# A helical minibinder at the surface of a sulfurtransferase

The starting design is a 71-residue minibinder that rests all three of its helices against a sulfurtransferase from Chlorobiaceae. All structures and binding effects described here are computed, and none is measured experimentally.

Target sequence: MFGNLFSGAGALEATAAMIERTWPLPTVTARELSAMLLKKTPVMLFDVRTREEYERSHIAEAELLEPGTGPDEFMRDYGGRVRGVTLVFYCSVGQRSSEMLARIRDRCLASGAVECYNLRGGIFRWYNEGFPVFDTKGETPDIHGYNALWGMMIEKRKKK

Starting design: QKLSREKIQEFLKLFKYMPPEEQKEYVRLLKELYKKRKKSGDELSEDDEEEIEAMLEALEKEVEKREREAQ

In silico complex, binder last:
Amino acid sequence: MFGNLFSGAGALEATAAMIERTWPLPTVTARELSAMLLKKTPVMLFDVRTREEYERSHIAEAELLEPGTGPDEFMRDYGGRVRGVTLVFYCSVGQRSSEMLARIRDRCLASGAVECYNLRGGIFRWYNEGFPVFDTKGETPDIHGYNALWGMMIEKRKKK
Amino acid sequence: QKLSREKIQEFLKLFKYMPPEEQKEYVRLLKELYKKRKKSGDELSEDDEEEIEAMLEALEKEVEKREREAQ
Repeated sequence: MFGNLFSGAGALEATAAMIERTWPLPTVTARELSAMLLKKTPVMLFDVRTREEYERSHIAEAELLEPGTGPDEFMRDYGGRVRGVTLVFYCSVGQRSSEMLARIRDRCLASGAVECYNLRGGIFRWYNEGFPVFDTKGETPDIHGYNALWGMMIEKRKKK
Repeated sequence: QKLSREKIQEFLKLFKYMPPEEQKEYVRLLKELYKKRKKSGDELSEDDEEEIEAMLEALEKEVEKREREAQ
């Protein structure tokens, strides 16, 4: 009995591998990000999705960053805050956040960032591994699937 | 109404960088996942199924195109 080969987790792993081949940028796992947040490591966490996706649920402490944000705009708004800080970017599966990182990483490093990481597998993997997501009311089992195809990669939590 | 064409086109952009052999396996994996989700009777609406099938068709066409180019 082969378990996860044709699961949401398996499809998400294949998607993450494709993204890493396309944008070979530094990554952290969900476990590593969770550890950073628990240790209160100086981390800026960016949710590179739409407001609708963010409001459905997001990782704690994440700041919404619209995917279309240009590098000049990002550095104007955040560049003064990156010195000595680790930046972590995520979206649903890692594509939009990888595109963002490709545009801004070198400038962040030049401004004193410790490093800029993509969350491998995005919020979908974070969610699938059981880590908490939040809306304005608190922790929630809910998550936005982006589209119906990618949404199949989410291991939905059962509602009571 | 119509599916999110912009999201399909963004995904196809990424998919094209994948080697043809891996594209084929990726599509097969997604199709098997879809069959599993339909069989379980889970939360797939008719609109969800229509969107998934359209996206899978687009991916299959890209695989066929790449196989022709690899000949």

On binder helix 1, Lys7 and Glu10 hydrogen-bond to target Tyr146, Phe11 meets target Trp150, and Leu14 lies among target Met18, Ile19, Thr22, Trp23 and Gln95. Helix 2 runs from a salt bridge between Glu22 and target Arg21, past target Thr15, Ala11 and Phe6, to target Met152. Helix 3 covers target Ala148 and Leu149.

Each mutant is made from, and compared with, the best design so far, called the reference. Residues belong to the binder unless assigned to the target.

## Helices 1 and 2 along the target's N-terminal region

The pair p.Tyr17Asn and p.Leu29Ile comes out ahead in the prediction. At the end of helix 1, Asn17 gives up the contact that tyrosine makes with target Thr22. On helix 2, the β-branched Ile29 keeps leucine's contact with target Ala11 and adds target Leu5 and Phe6. This broader hydrophobic contact may explain the gain, although neither mutation is tested alone. Both enter the reference.

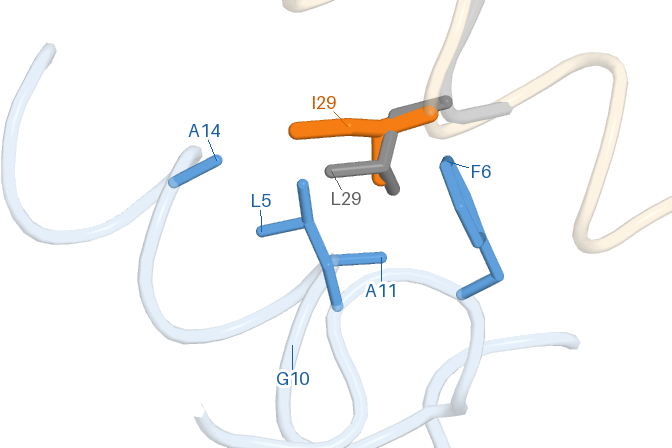
The p.Leu29Ile site, with the old side chain in gray, the new one in orange, and target Leu5, Phe6, Gly10, Ala11 and Ala14 in blue. Only one of the repeated predictions is pictured each time, with dashes for its possible hydrogen bonds; the text goes by what most predictions agree on, which may be fewer bonds.

With p.Pro19Trp and p.Ile29Phe, predicted affinity decreases sharply. Trp19, in the loop after helix 1, grazes target Arg21, where proline has no lasting contact. Phe29 keeps target Phe6 but trades target Leu5 and Ala11 for Ala14, while helix 1 loses contacts with target Met18 and Thr22. Either an oversized ring at position 29 or a loop deprived of proline's rigidity could be responsible. The reference stands.

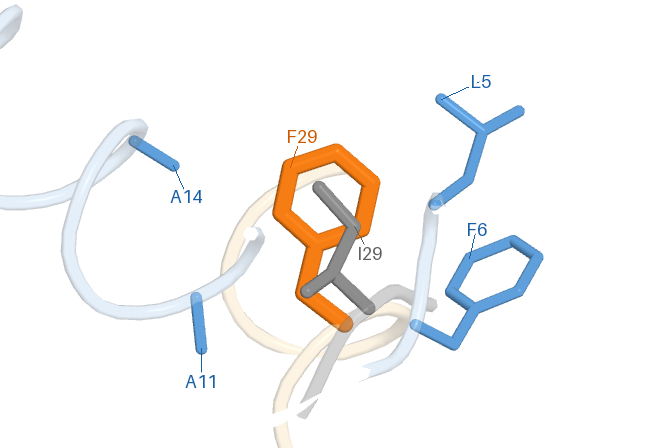
The p.Ile29Phe site beside target Leu5, Phe6, Ala11 and Ala14.

The mutation p.Leu14Gly leaves predicted binding essentially unchanged. Without a side chain, this helix 1 position only skims target Met18, Thr22, Trp23 and Gln95. New contacts elsewhere may compensate, including a salt bridge from Lys13 to target Glu99 and contact between Asn17 and target Thr22. The reference keeps leucine.

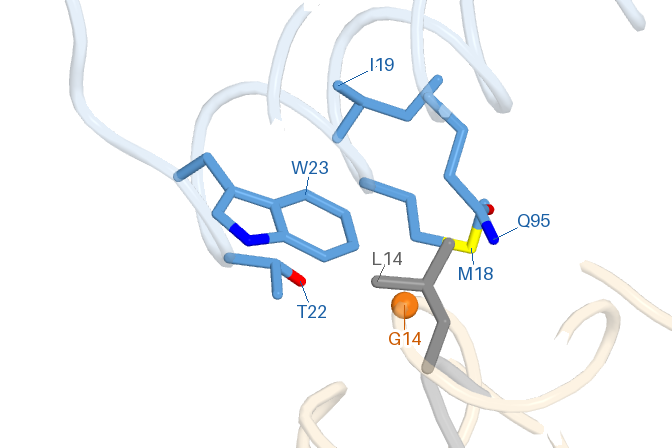
The p.Leu14Gly site among target Met18, Ile19, Thr22, Trp23 and Gln95.

## Helix 2 between target Phe6 and Met152

Combining p.Glu25Asp with p.Leu33Lys gives a poorer predicted binder. Asp25 exchanges a faint contact with target Leu5 for a hydrogen bond to target Asn4 and contact with target Phe6. Leu33 spans target Ser7, Gly8 and Met152, whereas lysine retains only the methionine. A charged group may fit badly between these two target segments, but the effects of the mutations cannot be separated, and neither is kept.

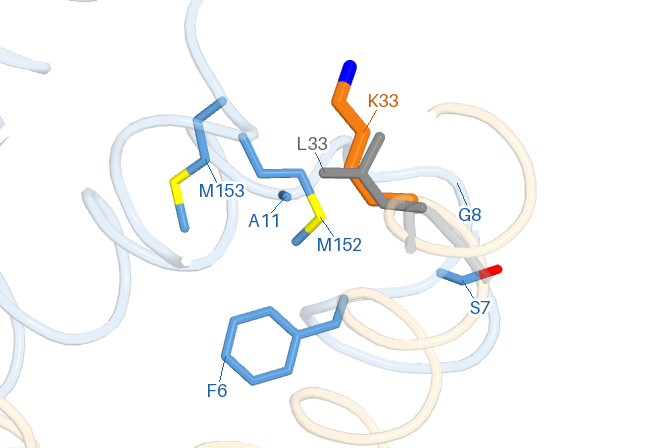
The p.Leu33Lys site, with target residues including Ser7, Gly8 and Met152.

Predicted affinity is about the same after p.Tyr34Val. The tyrosine lies against target Met152, while the smaller valine merely brushes target Leu149. Leu44 now reaches target Met152 and Leu33 adds target Met153, so other nonpolar side chains appear able to stand in for the ring. Tyr34 stays in the reference.

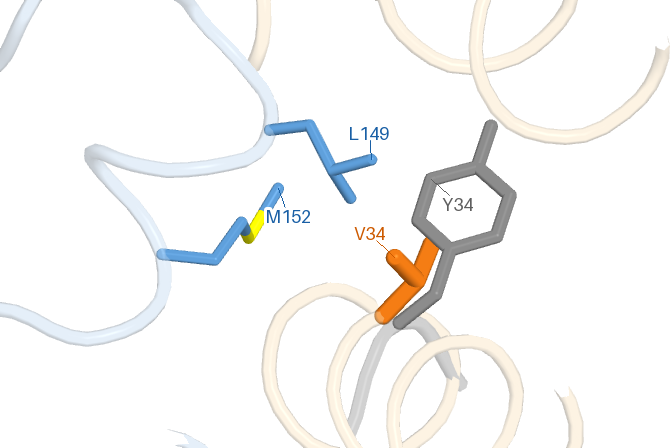
The p.Tyr34Val site near target Leu149 and Met152.

The p.Leu33Ile mutant comes out behind in the prediction and is set aside. Isoleucine holds target Met152 and gains target Ala11, but loses target Ser7 and Gly8. Since the two side chains share their size and nonpolar character, shape is the likely cause: leucine branches farther from the backbone, which may let it reach both target segments more effectively.

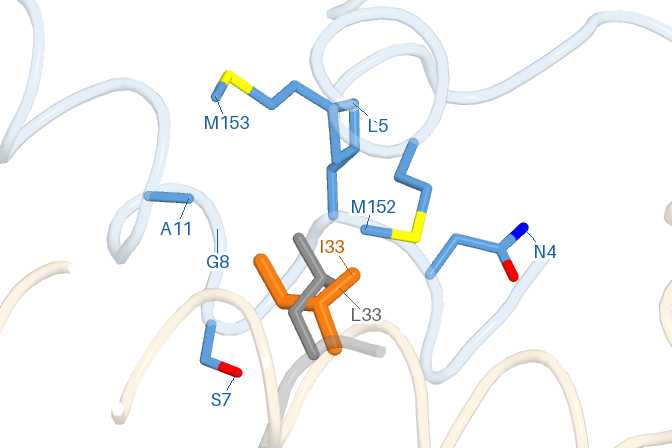
The p.Leu33Ile site, with target residues including Ser7, Gly8, Ala11 and Met152.

For p.Lys36Asn, predicted binding is effectively unchanged. Asparagine preserves lysine's hydrogen bond to the backbone of target Phe6 but not its packing against that residue, and Glu10 gains a hydrogen bond to target Tyr146. A shorter polar side chain seems adequate here, though it is not adopted.

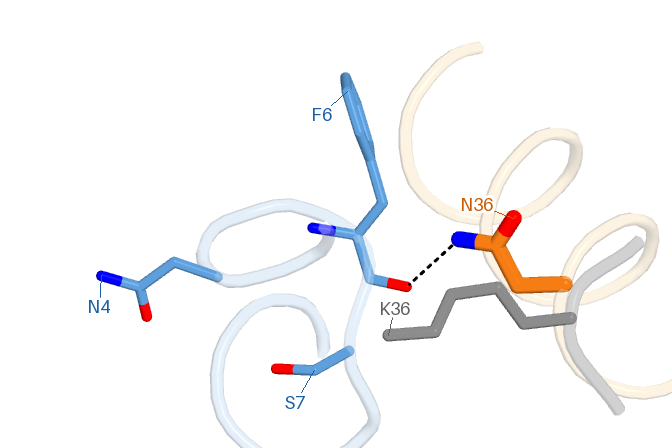
The p.Lys36Asn site beside target Asn4, Phe6 and Ser7.

## The flanks of the interface and helix 3

Together, p.Lys7Gln and p.Met18Leu make little difference to predicted affinity. On helix 1, Gln7 hydrogen-bonds to target Tyr146, against which lysine simply rests. In the loop, binder Leu18 maintains contact with target Met18 and adds target Arg21. Leu30 and Leu56 meanwhile lose target Leu149, perhaps offsetting these additions. Neither mutation is retained.

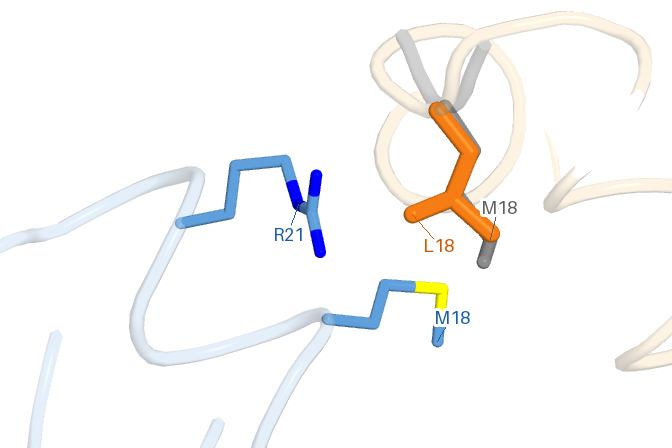
The binder's p.Met18Leu site facing target Met18 and Arg21.

The pair p.Arg28Lys and p.Arg37Lys, both on helix 2, comes out level in the prediction. Lys28 leans on target Phe6 as arginine does. Lys37 stays against target Met152 but lacks arginine's salt bridge to target Glu155 and its hydrogen bonds to the backbone of target Met152 and Ile154. The contacts do not explain why these losses cost so little. Both arginines remain.

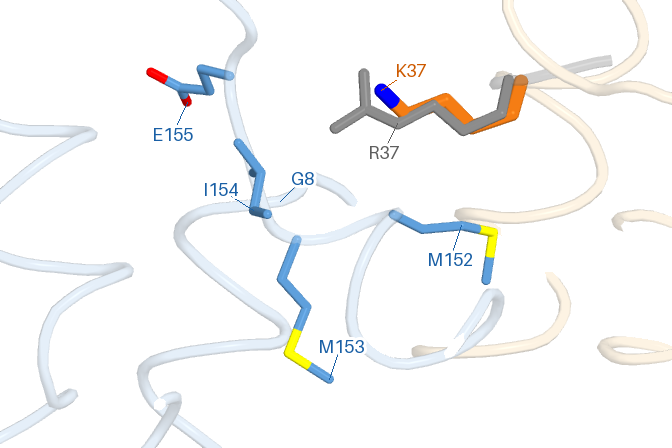
The p.Arg37Lys site with target Gly8 and Met152 through Glu155.

Predicted affinity is lower with p.Ile29Ala and p.Ile52Val. Ala29 reaches target Leu5 but no longer target Phe6 or Ala11, and nearby Tyr26 loses its packing against target Thr15. On helix 3, Val52 keeps isoleucine's partners, target Ala148, Leu149 and Met152. The contacts thus point to the truncation at position 29, without clearing the valine. Both mutations are dropped.

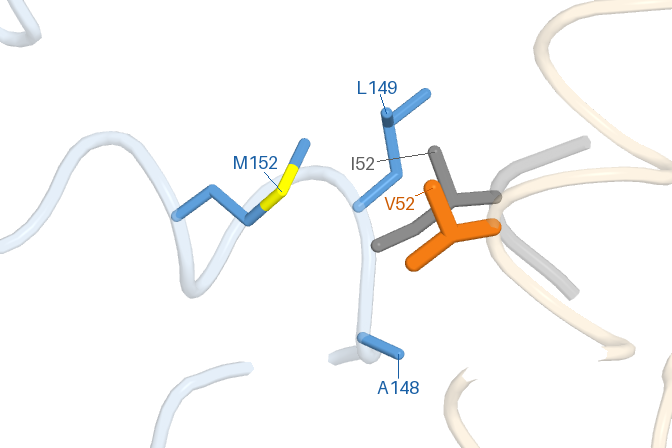
The p.Ile52Val site against target Ala148, Leu149 and Met152.

Introducing p.Lys7Val has no appreciable effect on predicted binding. Valine sits against target Tyr146 as lysine does. Taken with the glutamine variant, this suggests that position 7 needs neither a positive charge nor a long side chain. The reference keeps lysine.

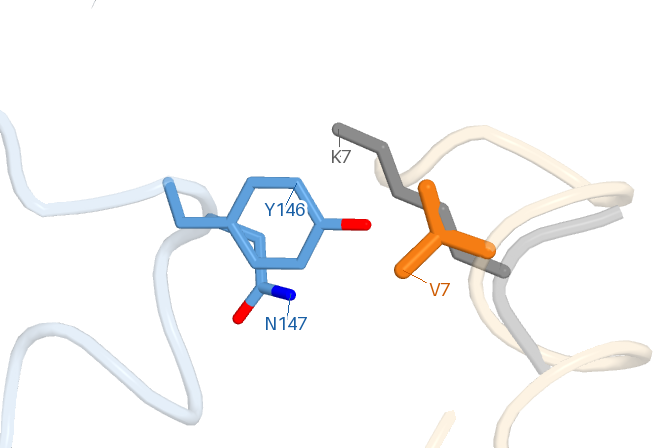
The p.Lys7Val site beside target Tyr146 and Asn147.

With p.Glu51Leu, predicted binding is reduced. On helix 3, Glu51 touches target Ala148 and hydrogen-bonds to its backbone, whereas leucine finds no stable partner. Target Ala148 lies at the start of a helix, where exposed backbone amides commonly favor a carboxylate, and leucine probably fails to replace that interaction. Glutamate is retained.

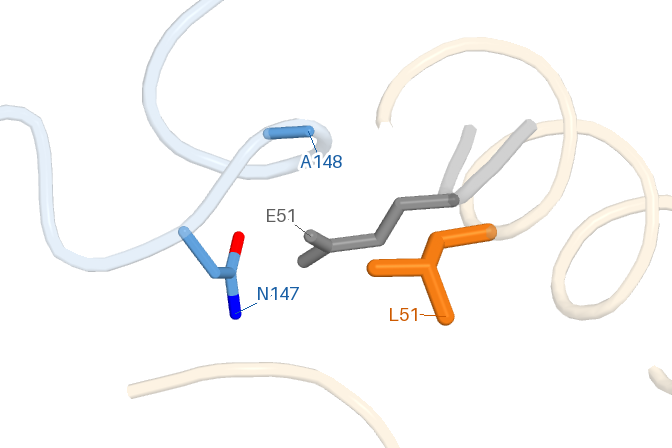
The p.Glu51Leu site near target Asn147 and Ala148.

## The patches around target Met18 and Gly8

The p.Leu14Met mutant is a better predicted binder and becomes the reference. Methionine has the same partners as leucine, target Met18, Thr22, Trp23 and Gln95. Elsewhere, Phe15 gains target Met18, Gln1 meets target Tyr146 and forms a backbone hydrogen bond with it, and Glu10 no longer sits near the like charge of target Glu99, although Lys7 and Leu30 lose contacts. Because glycine is tolerated here, the gain may reflect a flexible side chain letting helix 1 settle differently, more than any need for bulk.

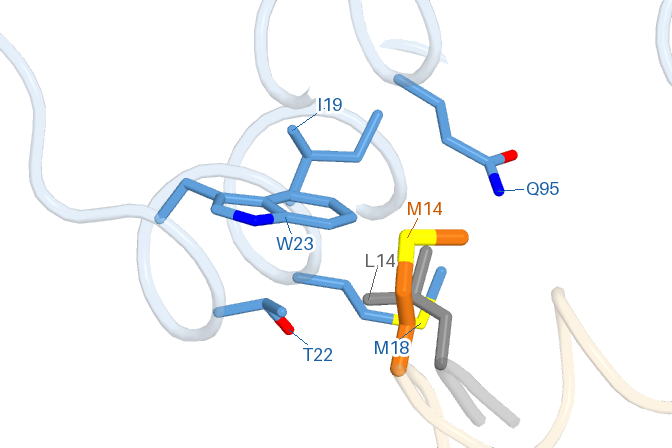
The p.Leu14Met site among target Met18, Ile19, Thr22, Trp23 and Gln95.

When p.Arg28His accompanies p.Leu33Ala, predicted affinity decreases. His28 still meets target Phe6, but Ala33 keeps only target Ser7, giving up target Gly8 and Met152. The hydrogen bonds from Gln1 and Lys36 also disappear. Histidine may contribute, yet the result fits the idea that Leu33 bridges two target segments. The reference is unaltered.

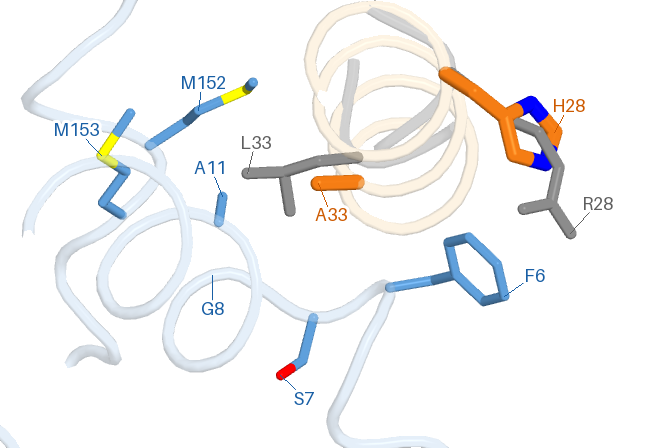
The p.Leu33Ala and p.Arg28His sites, with target residues including Phe6, Ser7, Gly8 and Met152.

The combination of p.Phe15Leu and p.Pro20Ala comes out far behind in the prediction and is discarded. Leu15, on helix 1, loses phenylalanine's contact with target Met18. Position 20, at the start of helix 2, has no persistent target contact in either form. Gln1 and Leu3 release target Tyr146 and Asn147, and new contacts from Leu30, Met55 and Leu56 evidently do not compensate.

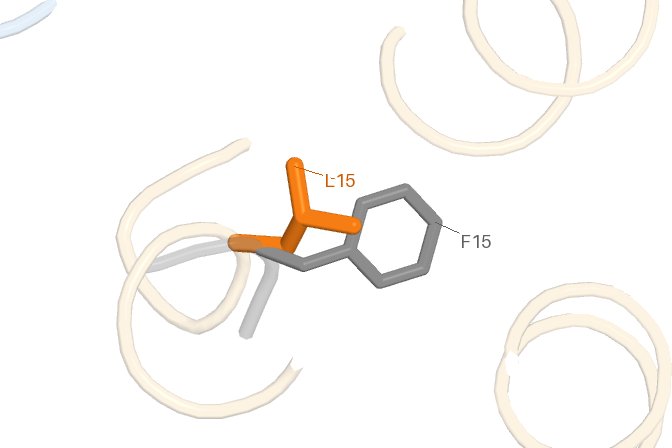
The p.Phe15Leu site, with the old binder laid onto the new pose and no target residue close enough to be drawn.

On its own, p.Phe15Leu gives much lower predicted affinity. Leucine makes only glancing contact with target Met18, and the same contacts shift elsewhere. This mutation therefore suffices for a large loss even with Pro20 intact. The aromatic ring may both cover the target methionine and help position helix 1, and it stays in the reference.

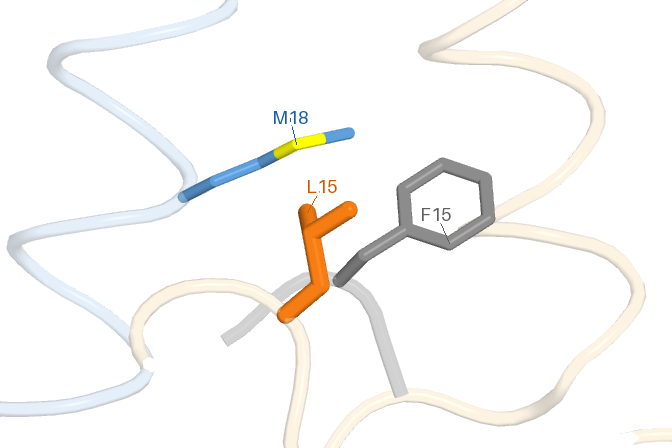
The p.Phe15Leu site beside target Met18.

Pairing p.Phe15Leu with p.Met18Leu reduces predicted binding, though less severely than p.Phe15Leu alone. Leu15 now rests against target Met18, binder Leu18 touches both target Met18 and Arg21, and Met14 gains interactions with target Thr15 and Thr22. The loop mutation appears to repair local packing in part, but the Gln1 and Leu3 contacts are still missing. Neither mutation is carried forward.

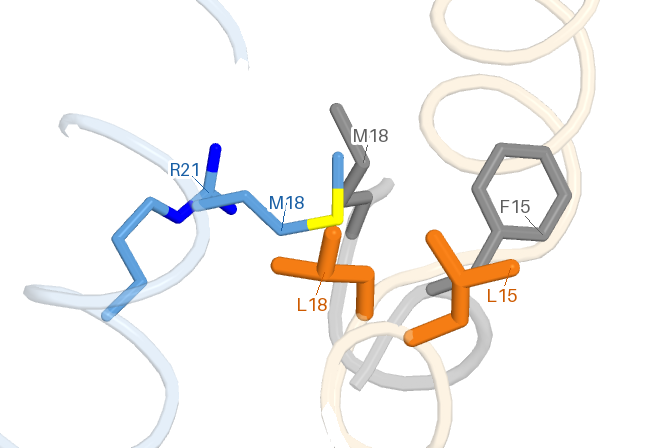
The binder's p.Met18Leu and p.Phe15Leu sites facing target Met18 and Arg21.

## The binder's N terminus

After p.Gln1Asn and p.Lys2Pro, predicted affinity is about the same, and the reference stands. Asn1 loses glutamine's packing and backbone hydrogen bond with target Tyr146, while Pro2 makes a contact with target Asn147 that lysine lacks. The Gln1 interaction thus seems replaceable, and its loss is unlikely to be the sole explanation for the Leu15 results.

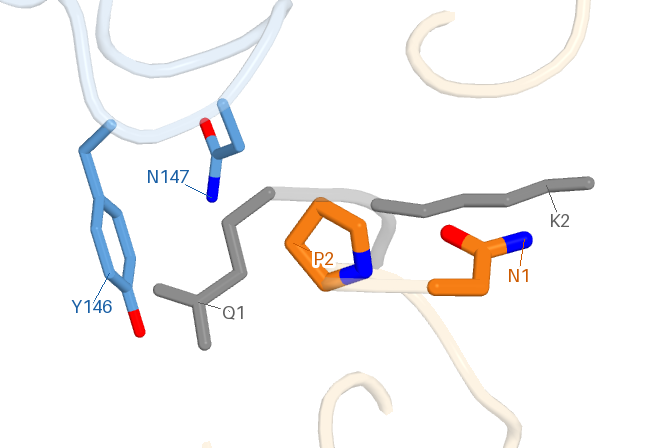
The p.Gln1Asn and p.Lys2Pro sites near target Tyr146 and Asn147, with the old binder laid onto the new pose.

## The interface as a whole

The best design carries p.Leu14Met, p.Tyr17Asn and p.Leu29Ile. It comes out far ahead of the starting design in the prediction, and its interface is modelled with confidence.

Final design: QKLSREKIQEFLKMFKNMPPEEQKEYVRILKELYKKRKKSGDELSEDDEEEIEAMLEALEKEVEKREREAQ

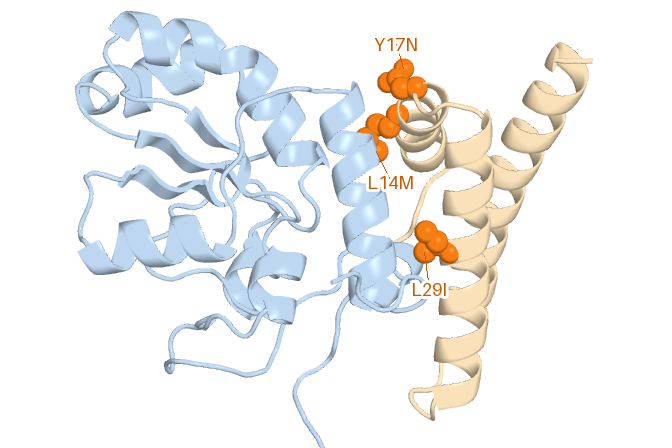
The final complex, with the target in pale blue, the binder in pale orange, and the side chains that differ from the start as orange spheres.

The predictions favor closely fitted nonpolar side chains in two areas. Around target Met18, they prefer flexible methionine at position 14 and aromatic phenylalanine at 15. On helix 2, they favor leucine at 33, joining target Ser7 and Gly8 to target Met152, and probably isoleucine at 29, against target Leu5, Phe6 and Ala11, although its benefit is seen only together with Asn17. At position 51, they favor glutamate, which can accept a hydrogen bond from the backbone of target Ala148. Phe11, Glu22 and Tyr26 also line the interface, but their preferences are untested.

Positions 1, 2, 7, 18, 28, 34, 36 and 37 each accept at least one substitution, alone or in a pair, with little change in predicted binding. The clearest choices to avoid are leucine at 15 or 51 and isoleucine at 33. Paired mutations also argue, less firmly, against lysine or alanine at 33 and against either phenylalanine or alanine at 29.